# Substitutions in a nanobody designed against CbiX

The starting design was a 121-residue nanobody modelled against the cobalamin biosynthesis protein CbiX. All structures and outcomes described here are computational predictions, untested by experiment.

Target sequence: MAGRALVLFAHGARDARWREPFDRLRERLAAQQPDVDTRLAFLELMAPDLPGTIADLAANGTQSITIVPVFFGQGGHLRRDLPALVAQCTQAHPALSIRCADAVGEDDAVLDAIAGYCVRQLG

Starting nanobody: EVQLVESGGGLVQPGGSLRLSCAASGSFFEVELMAWYRQAPGKGRELVAGIIGGDRIKYADSVKGRFTISRDNAKNTLYLQMNSLRPEDTAVYYCAFLLEGRGGSELEKYWGQGTLVTVSS

Co-folded model of the target and the binder:
Amino acid sequence: MAGRALVLFAHGARDARWREPFDRLRERLAAQQPDVDTRLAFLELMAPDLPGTIADLAANGTQSITIVPVFFGQGGHLRRDLPALVAQCTQAHPALSIRCADAVGEDDAVLDAIAGYCVRQLG
Amino acid sequence: EVQLVESGGGLVQPGGSLRLSCAASGSFFEVELMAWYRQAPGKGRELVAGIIGGDRIKYADSVKGRFTISRDNAKNTLYLQMNSLRPEDTAVYYCAFLLEGRGGSELEKYWGQGTLVTVSS
């Protein structure tokens, strides 16, 4: 057992219902990858944040963490804030293998799925 | 394809100085973390000094005032100037870079092979 975790990283919002699609995504991932500790963390306005999530995973014996930003586009704050957060966590946890993937909105297969959904709305 | 190569380690007497270098080669866009870690025999790897975002420098308490971290962006080289060396500084020193790939969201950490520093009387 490699002690692997996947952290879905989302922006966060004041309205608690905003997280519901991300909760559904996490549940789907957990079902598909039962041996992977799947977490949801937020940039702001919602708990938990990324540094806290990484620290908790480290304390629970996790060895490898993949961070997946669940964003369609990249805003200016996020473009600077996310790399700084990942660098902070990487510096603090040398025993962890931490990697941050491209945001989901950069992935062609994700775009294909979204386009398929859009086409289905045409009737 | 990214490689980090440390150099500058060796045997030195207490009170002496060494300068470590870490040269990065390969294809990457930006460096988000440049850091030195060390691992003494029987111990875990610990942070010695780090630079986040090119301007946020942190030192371990045990090396403050004695060690200076610096970088040369033109050569993608990280340095560690170690002065007033003590036997407890004996360790294998590793550099680590967190690199940003194409598109600006993909981040991956790379380690060097390590360079041995021995401080003995």
């Amino acid at each position: 057992m490699a002690g692997r975790a996947l952290v879905l990283f989302a922006h966060g919002a004041r309205d608690a219902r905003w997280r519901e699609p991300f909760d559904r995504l996490r549940e789907r991932l957990a079902a598909q990858q039962p041996d992977v500790d799947t977490r949801l963390a937020f940039l702001e306005l919602m708990a938990p944040d990324l540094p806290g999530t990484i620290a908790d995973l480290a304390a629970n014996g996790t060895q490898s963490i993949t961070i997946v930003p669940v964003f369609f586009g990249q805003g200016g704050h996020l473009r600077r804030d996310l790399p700084a957060l990942v660098a902070q966590c990487t510096q603090a946890h040398p025993a962890l293998s931490i990697r941050c993937a491209d945001a989901v909105g950069e992935d062609d297969a994700v775009l294909d799925a979204i386009a398929g959904y859009c086409v289905r709305q045409l009737g | 394809e990214v490689q980090l190569v440390e150099s500058g380690g060796g045997l030195v007497q207490p009170g002496g100085s060494l300068r470590l270098s870490c040269a990065a080669s390969g294809s990457f866009f930006e460096v988000e973390l440049m850091a030195w870690y060390r691992q003494a025999p029987g111990k875990g790897r610990e942070l010695v000094a780090g630079i986040i975002g090119g301007d946020r420098i942190k030192y371990a308490d045990s090396v403050k005032g004695r060690f200076t971290i610096s970088r040369d962006n033109a050569k993608n080289t990280l340095y560690l100037q170690m002065n007033s060396l003590r036997p407890e500084d004996t360790a294998v020193y590793y550099c680590a870079f967190l690199l940003e790939g194409r598109g600006g969201s993909e981040l991956e950490k790379y380690w060097g092979q390590g360079t041995l520093v021995t401080v003995s009387s």

Residues are numbered sequentially along each chain, without an antibody numbering scheme. The nanobody lay across a target helix, with E32, L33, I52 and L98 covering the stretch from target P83 to Q91. Its framework residues Y37, L47 and W111 met the helix end and the following loop. CDR3 ran beside a target strand, where the backbone of nanobody L107 hydrogen-bonded to that of target C100.

Each trial made substitutions in the nanobody and was compared with the reference, the best design up to that point.

## Trial 1

E32->Q changed a CDR1 residue resting on target P83, and L98->E changed a CDR3 residue packed against target V86 and A87. The variant was far inferior by the score and had no reliable pose. Placing a carboxylate on a nonpolar patch was a likely cause, although the two effects were not separated.

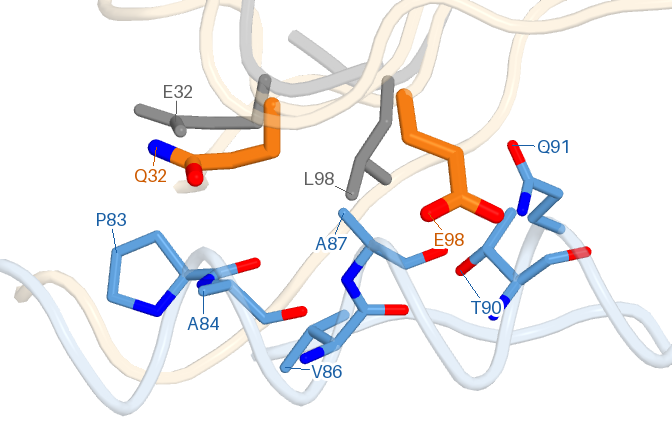
L98->E and E32->Q laid onto the reference pose near target P83, V86 and A87, with old side chains in gray, new ones in orange and target residues in blue. Throughout, dashed lines are the polar contacts of just the one model drawn; the description keeps to bonds found in a majority of the models.

## Trial 2

L98->A shortened the side chain covering target V86 and A87. E106->K reversed the charge of a CDR3 residue that lay near target D102 and hydrogen-bonded to it through the backbone. The pair was predicted to destabilize the complex greatly, and no dependable pose emerged. Lysine should have relieved repulsion from the aspartate, so the lost leucine packing was the more plausible explanation.

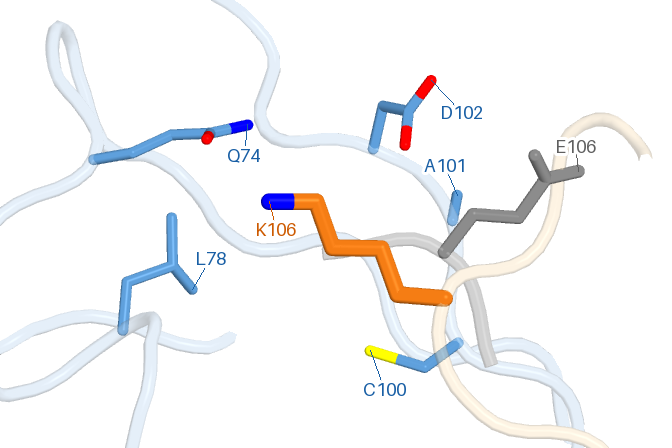
E106->K beside target C100, A101 and D102.

## Trial 3

L98->I reshaped the same contact with target V86 and A87. In CDR3, G103->D replaced a glycine grazing target R79, and S105->A removed a hydroxyl from a residue hydrogen-bonded to target D102. A much weaker binder was expected, with its placement uncertain. All three variants altering L98 had fared badly, suggesting that leucine's shape mattered, though it was never changed alone.

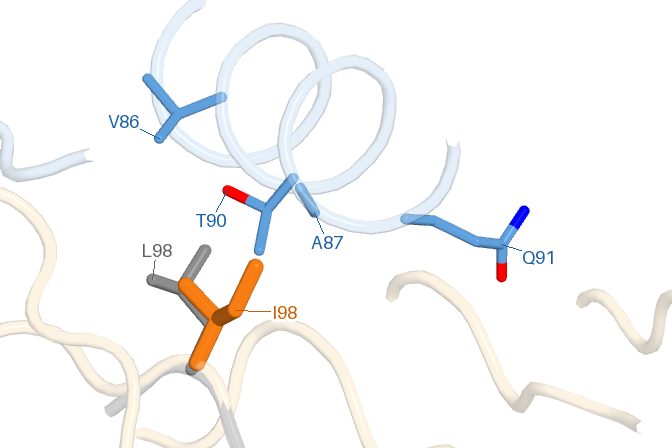
L98->I laid onto the reference pose near target V86 and A87.

## Trial 4

L33->M altered the CDR1 contact with target T90 and Q91, and I51->E charged a CDR2 residue that only brushed target Q91. L107->R replaced the leucine packed on target P83, V86 and C100. By the score, this design was far inferior, and it could not be placed with confidence. Arginine probably suited that nonpolar site poorly, but the other substitutions may have contributed.

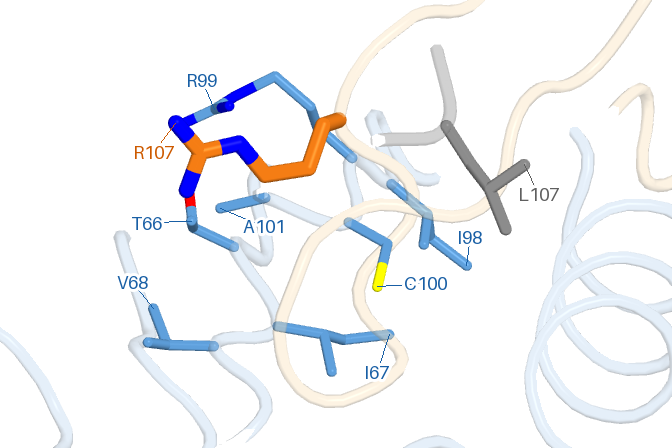
L107->R laid onto the reference pose near target I98, R99 and C100.

## Trial 5

I52->S shrank a CDR2 side chain lying on target A87, Q88 and Q91, while G104->E replaced a CDR3 glycine at the fringe of target R79. The prediction was a large destabilization, without a trustworthy pose. Serine may have left the helix uncovered, or the loop may have needed glycine's flexibility.

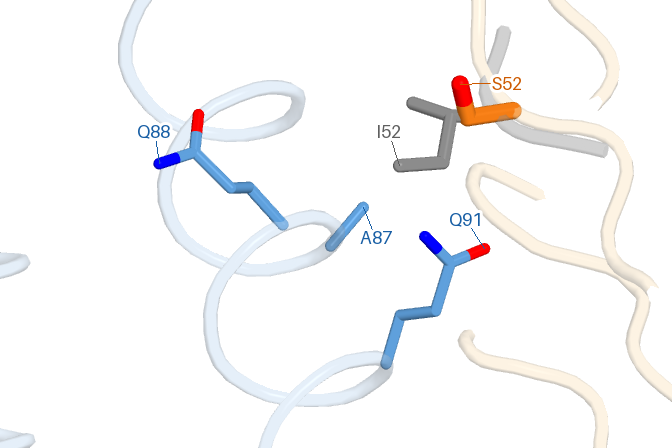
I52->S laid onto the reference pose near target A87, Q88 and Q91.

## Trial 6

E100->R and G103->R added positive charge to CDR3. The glutamate had no consistent target contact, and the glycine only skimmed target R79. This variant was expected to be a much stronger binder and became the reference. Nanobody R100 hydrogen-bonded to the backbone of target R79, and nanobody R103 packed against target D102 and formed a salt bridge with it. The long side chains apparently reached polar partners that their predecessors could not, though their separate contributions were unknown.

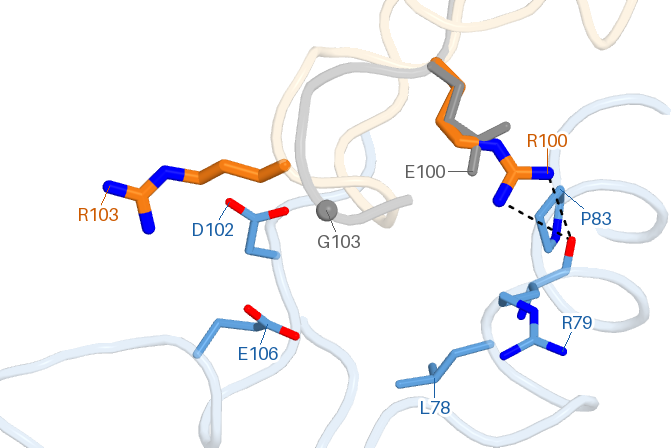
G103->R and E100->R with target L78, R79, P83 and D102.

## Trial 7

S105->L replaced a serine hydrogen-bonded to target D102 and the backbone of target A103. K109->Q replaced a CDR3 lysine that packed on target T90 and hydrogen-bonded to the backbone of target L96. Together they were predicted to stabilize the complex, and both were carried forward.

Nanobody L105 packed against target P69, Q74, L78, R79 and P83, with a backbone hydrogen bond to target D102. Nanobody Q109 kept only the contact with target T90. Elsewhere in the nanobody, K58 gained packing on target Q91, Y37 lost its contacts with target T90 and Q91, and R100 came near the like charge of target R79. Burial of the new leucine probably outweighed these costs.

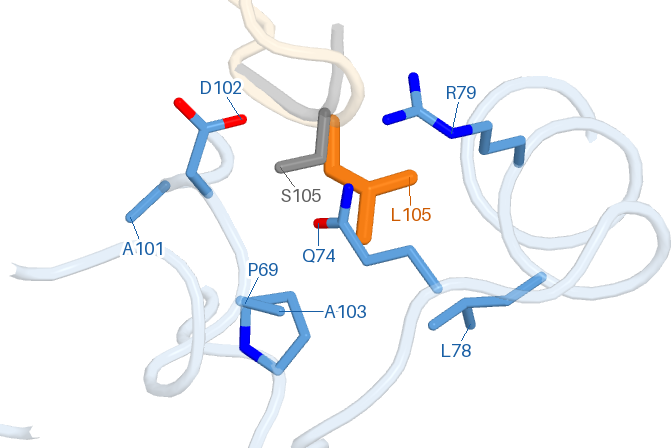
S105->L among target P69, Q74, L78 and R79.

## Trial 8

E32->Y enlarged the residue on target P83, L107->K charged the one on target P83, V86 and C100, and E108->Y replaced a CDR3 glutamate in marginal contact with target R99. The result was far inferior by the score, with no well-defined pose. As with arginine in trial 4, a charge at nanobody position 107 was the leading suspect.

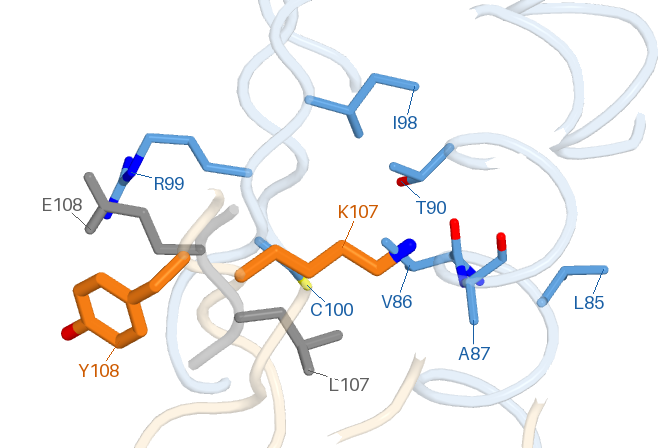
L107->K and E108->Y laid onto the reference pose near target V86, R99 and C100.

## Trial 9

Two conservative CDR2 substitutions were combined: I52->L, at the contact with target A87, Q88 and Q91, and K58->R, at a residue also resting on target Q91. The variant was expected to be a weaker binder. Nanobody L52 kept target A87 and Q88 but lost Q91, which nanobody R58 only grazed. Reduced coverage of that glutamine probably explained the decline, even though nanobody R100 was no longer close to the like charge of target R79.

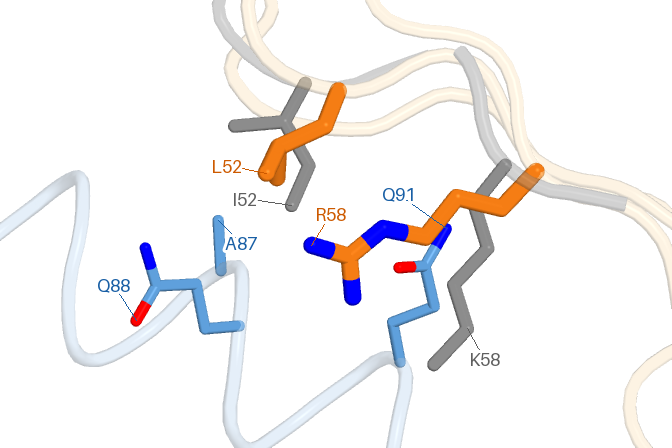
I52->L and K58->R with target A87, Q88 and Q91.

## Trial 10

L105->I changed the branching of the side chain nestled among target P69, Q74, L78, R79 and P83. Q109->Y placed a ring where glutamine had met target T90. These substitutions were predicted to destabilize the complex severely, leaving its pose unresolved. Either isoleucine's branch near the backbone or tyrosine's bulk could have spoiled the fit.

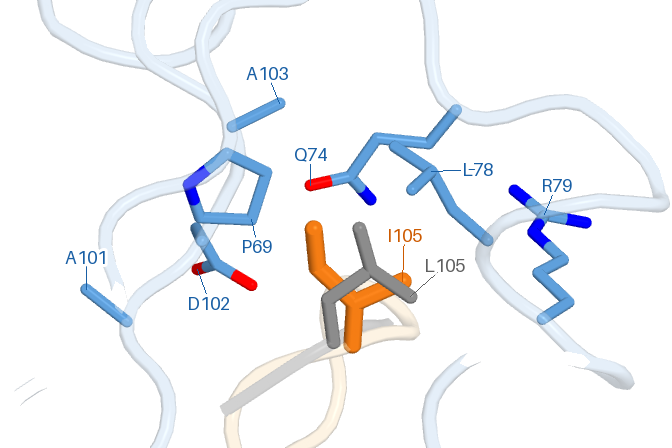
L105->I near target P69, Q74, L78 and R79.

## Trial 11

E32->I changed the residue on target P83, and G101->L changed a CDR3 glycine without a stable contact. E106->L removed the negative charge beside target D102. The design was superior by the score and became the reference.

Nanobody I32 still packed on target P83, while L101 found no steady partner. Nanobody L106 kept the backbone hydrogen bond to target D102 and added packing on target A101. Nanobody R102 gained a salt bridge with target D102, and nanobody E108 packed against target R99. Less repulsion and more nonpolar contact plausibly helped, but no substitution was isolated.

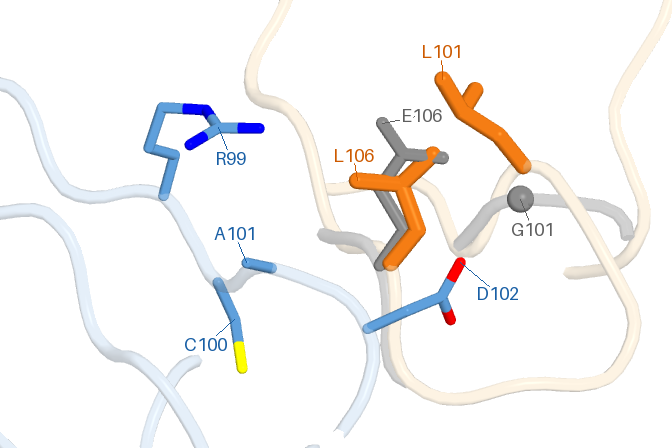
E106->L and G101->L with target R99, A101 and D102.

## Trial 12

V31->I in CDR1 and G53->L in CDR2 enlarged two residues that had no regular contact with the target. Predicted stability was essentially unchanged, and the reference was retained. Nanobody I31 remained without a partner, while L53 reached target A84. That peripheral contact seemed to add little.

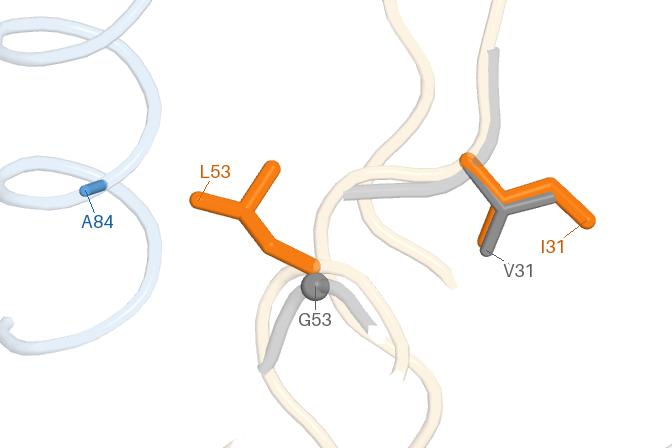
G53->L and V31->I with target A84.

## Trial 13

L107->K and E108->Y were tried again, this time without E32->Y. The leucine had packed on target P83, V86 and C100, and the glutamate had by then formed a salt bridge with target R99. The variant was expected to bind far more weakly and lacked a credible pose. The pair was thus damaging without the CDR1 change, probably by charging a nonpolar site, removing the salt bridge, or both.

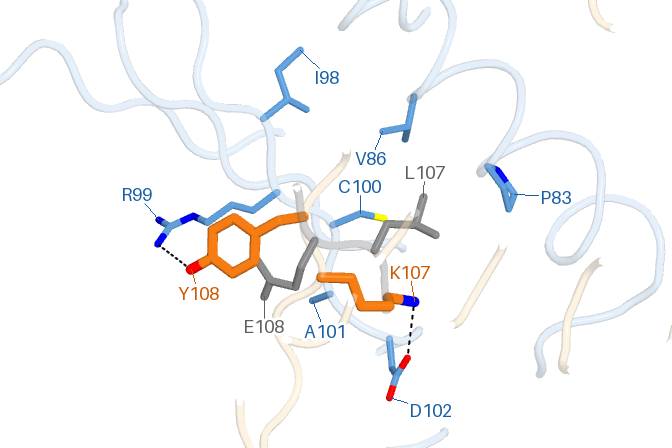
L107->K and E108->Y near target P83, V86, R99 and C100.

## Trial 14

L106->I altered the residue that packed on target A101 and hydrogen-bonded through its backbone to target D102. E108->D shortened the salt-bridge partner of target R99. By the score, the variant was inferior. Nanobody I106 packed on target A101 and D102 but lost the hydrogen bond, and D108 scarcely reached target R99. Both polar links seemed to depend on side-chain geometry, which similar chemistry did not preserve.

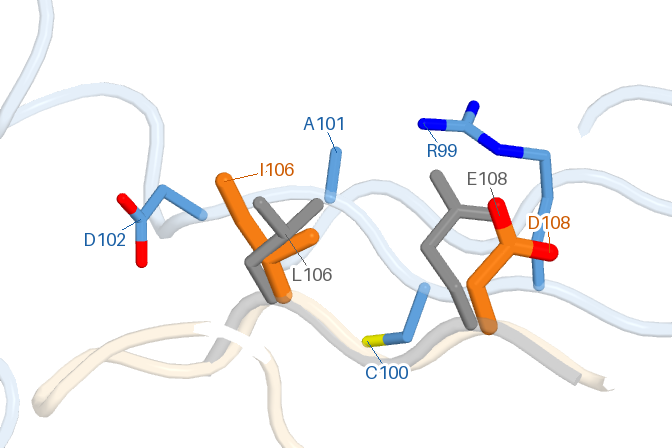
L106->I and E108->D with target R99, A101 and D102.

## Trial 15

R103->K replaced an arginine that now only brushed target R79. L105->I changed the leucine on target P69, Q74, L78 and R79, and L107->F enlarged the one on target P83, V86 and C100. A large destabilization was predicted.

Nanobody K103 had no steady contact, and I105 lost both target R79 and the backbone hydrogen bond to target D102. Nanobody F107 kept the leucine's contacts and added target L82, but nanobody L98 lost target V86. The ring may have crowded its neighbor, and isoleucine again appeared a poor fit at position 105.

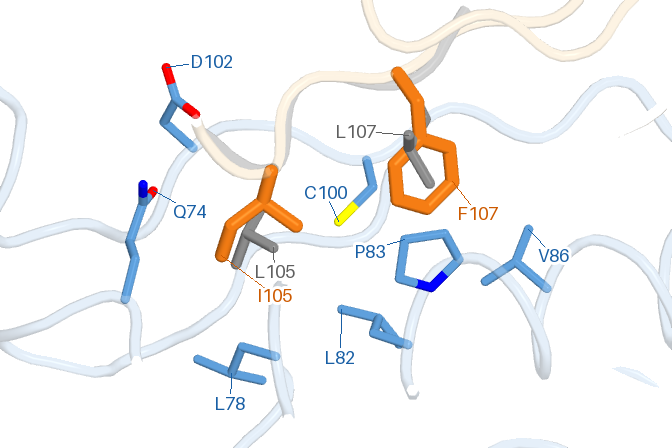
L105->I and L107->F with target L78, L82, P83, V86 and D102.

## Trial 16

L33->I changed the residue covering target A87, T90 and Q91, and Q109->L changed one lightly touching target T90, L96 and I98. This design was far inferior by the score. Nanobody I33 kept the same partners, L109 grazed only target L96 and I98, and nanobody I52 lost target A87. These small shifts did not explain so large a decline.

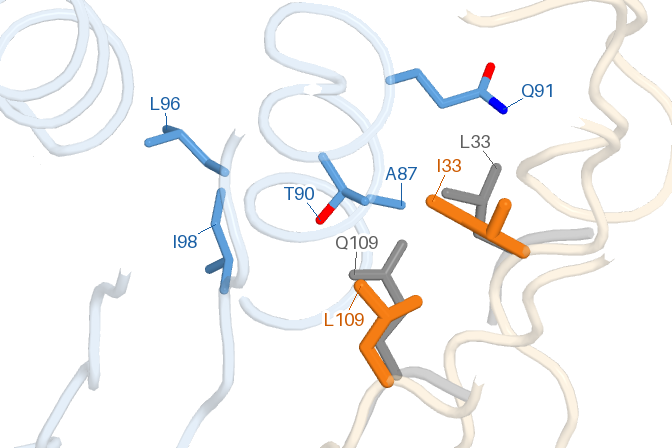
L33->I and Q109->L with target A87, T90, Q91, L96 and I98.

## The final design and what the predictions favor

The best design came from trial 11 and carried E32->I, E100->R, G101->L, G103->R, S105->L, E106->L and K109->Q. It was far superior to the starting design by the score, and its interface was predicted with confidence.

Final nanobody: EVQLVESGGGLVQPGGSLRLSCAASGSFFEVILMAWYRQAPGKGRELVAGIIGGDRIKYADSVKGRFTISRDNAKNTLYLQMNSLRPEDTAVYYCAFLLRLRRGLLLEQYWGQGTLVTVSS

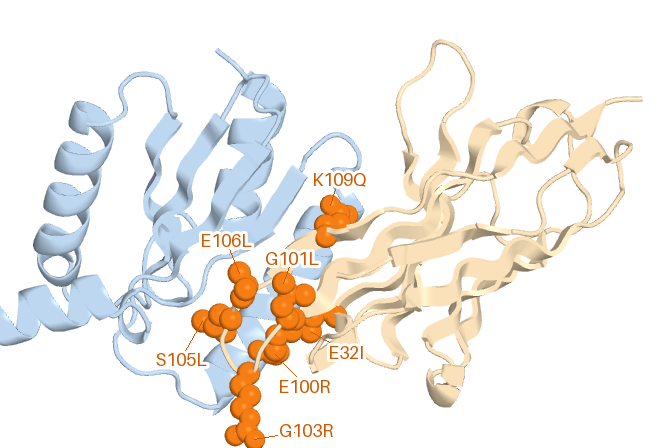
The final complex, with the target in pale blue, the nanobody in pale orange and side chains that differ from the start as orange spheres.

The predictions favor a nonpolar core built from nanobody leucines: L98 on target V86 and A87, L107 on target P83, V86 and C100, and L105 against target P69, Q74, L78 and R79. Nanobody I32, L33, L47 and I52 extend this cover along the helix to target Q91.

Around the core, they favor backbone hydrogen bonds from nanobody positions 105 to 107 to target D102 and C100, with an uncharged leucine at 106. Long charged side chains suit the rim, where nanobody R100 meets the backbone of target R79, R102 pairs with target D102, and E108 pairs with target R99.

Because substitutions always came in groups, the cautions for individual positions are inferences. The predictions disfavor charge at nanobody positions 98 and 107, shorter side chains at 52, 98 and 108, and bulky hydrophobic residues at 109. They also disfavor treating leucine and isoleucine as interchangeable, since every variant that swapped them at an interface position was inferior to its reference.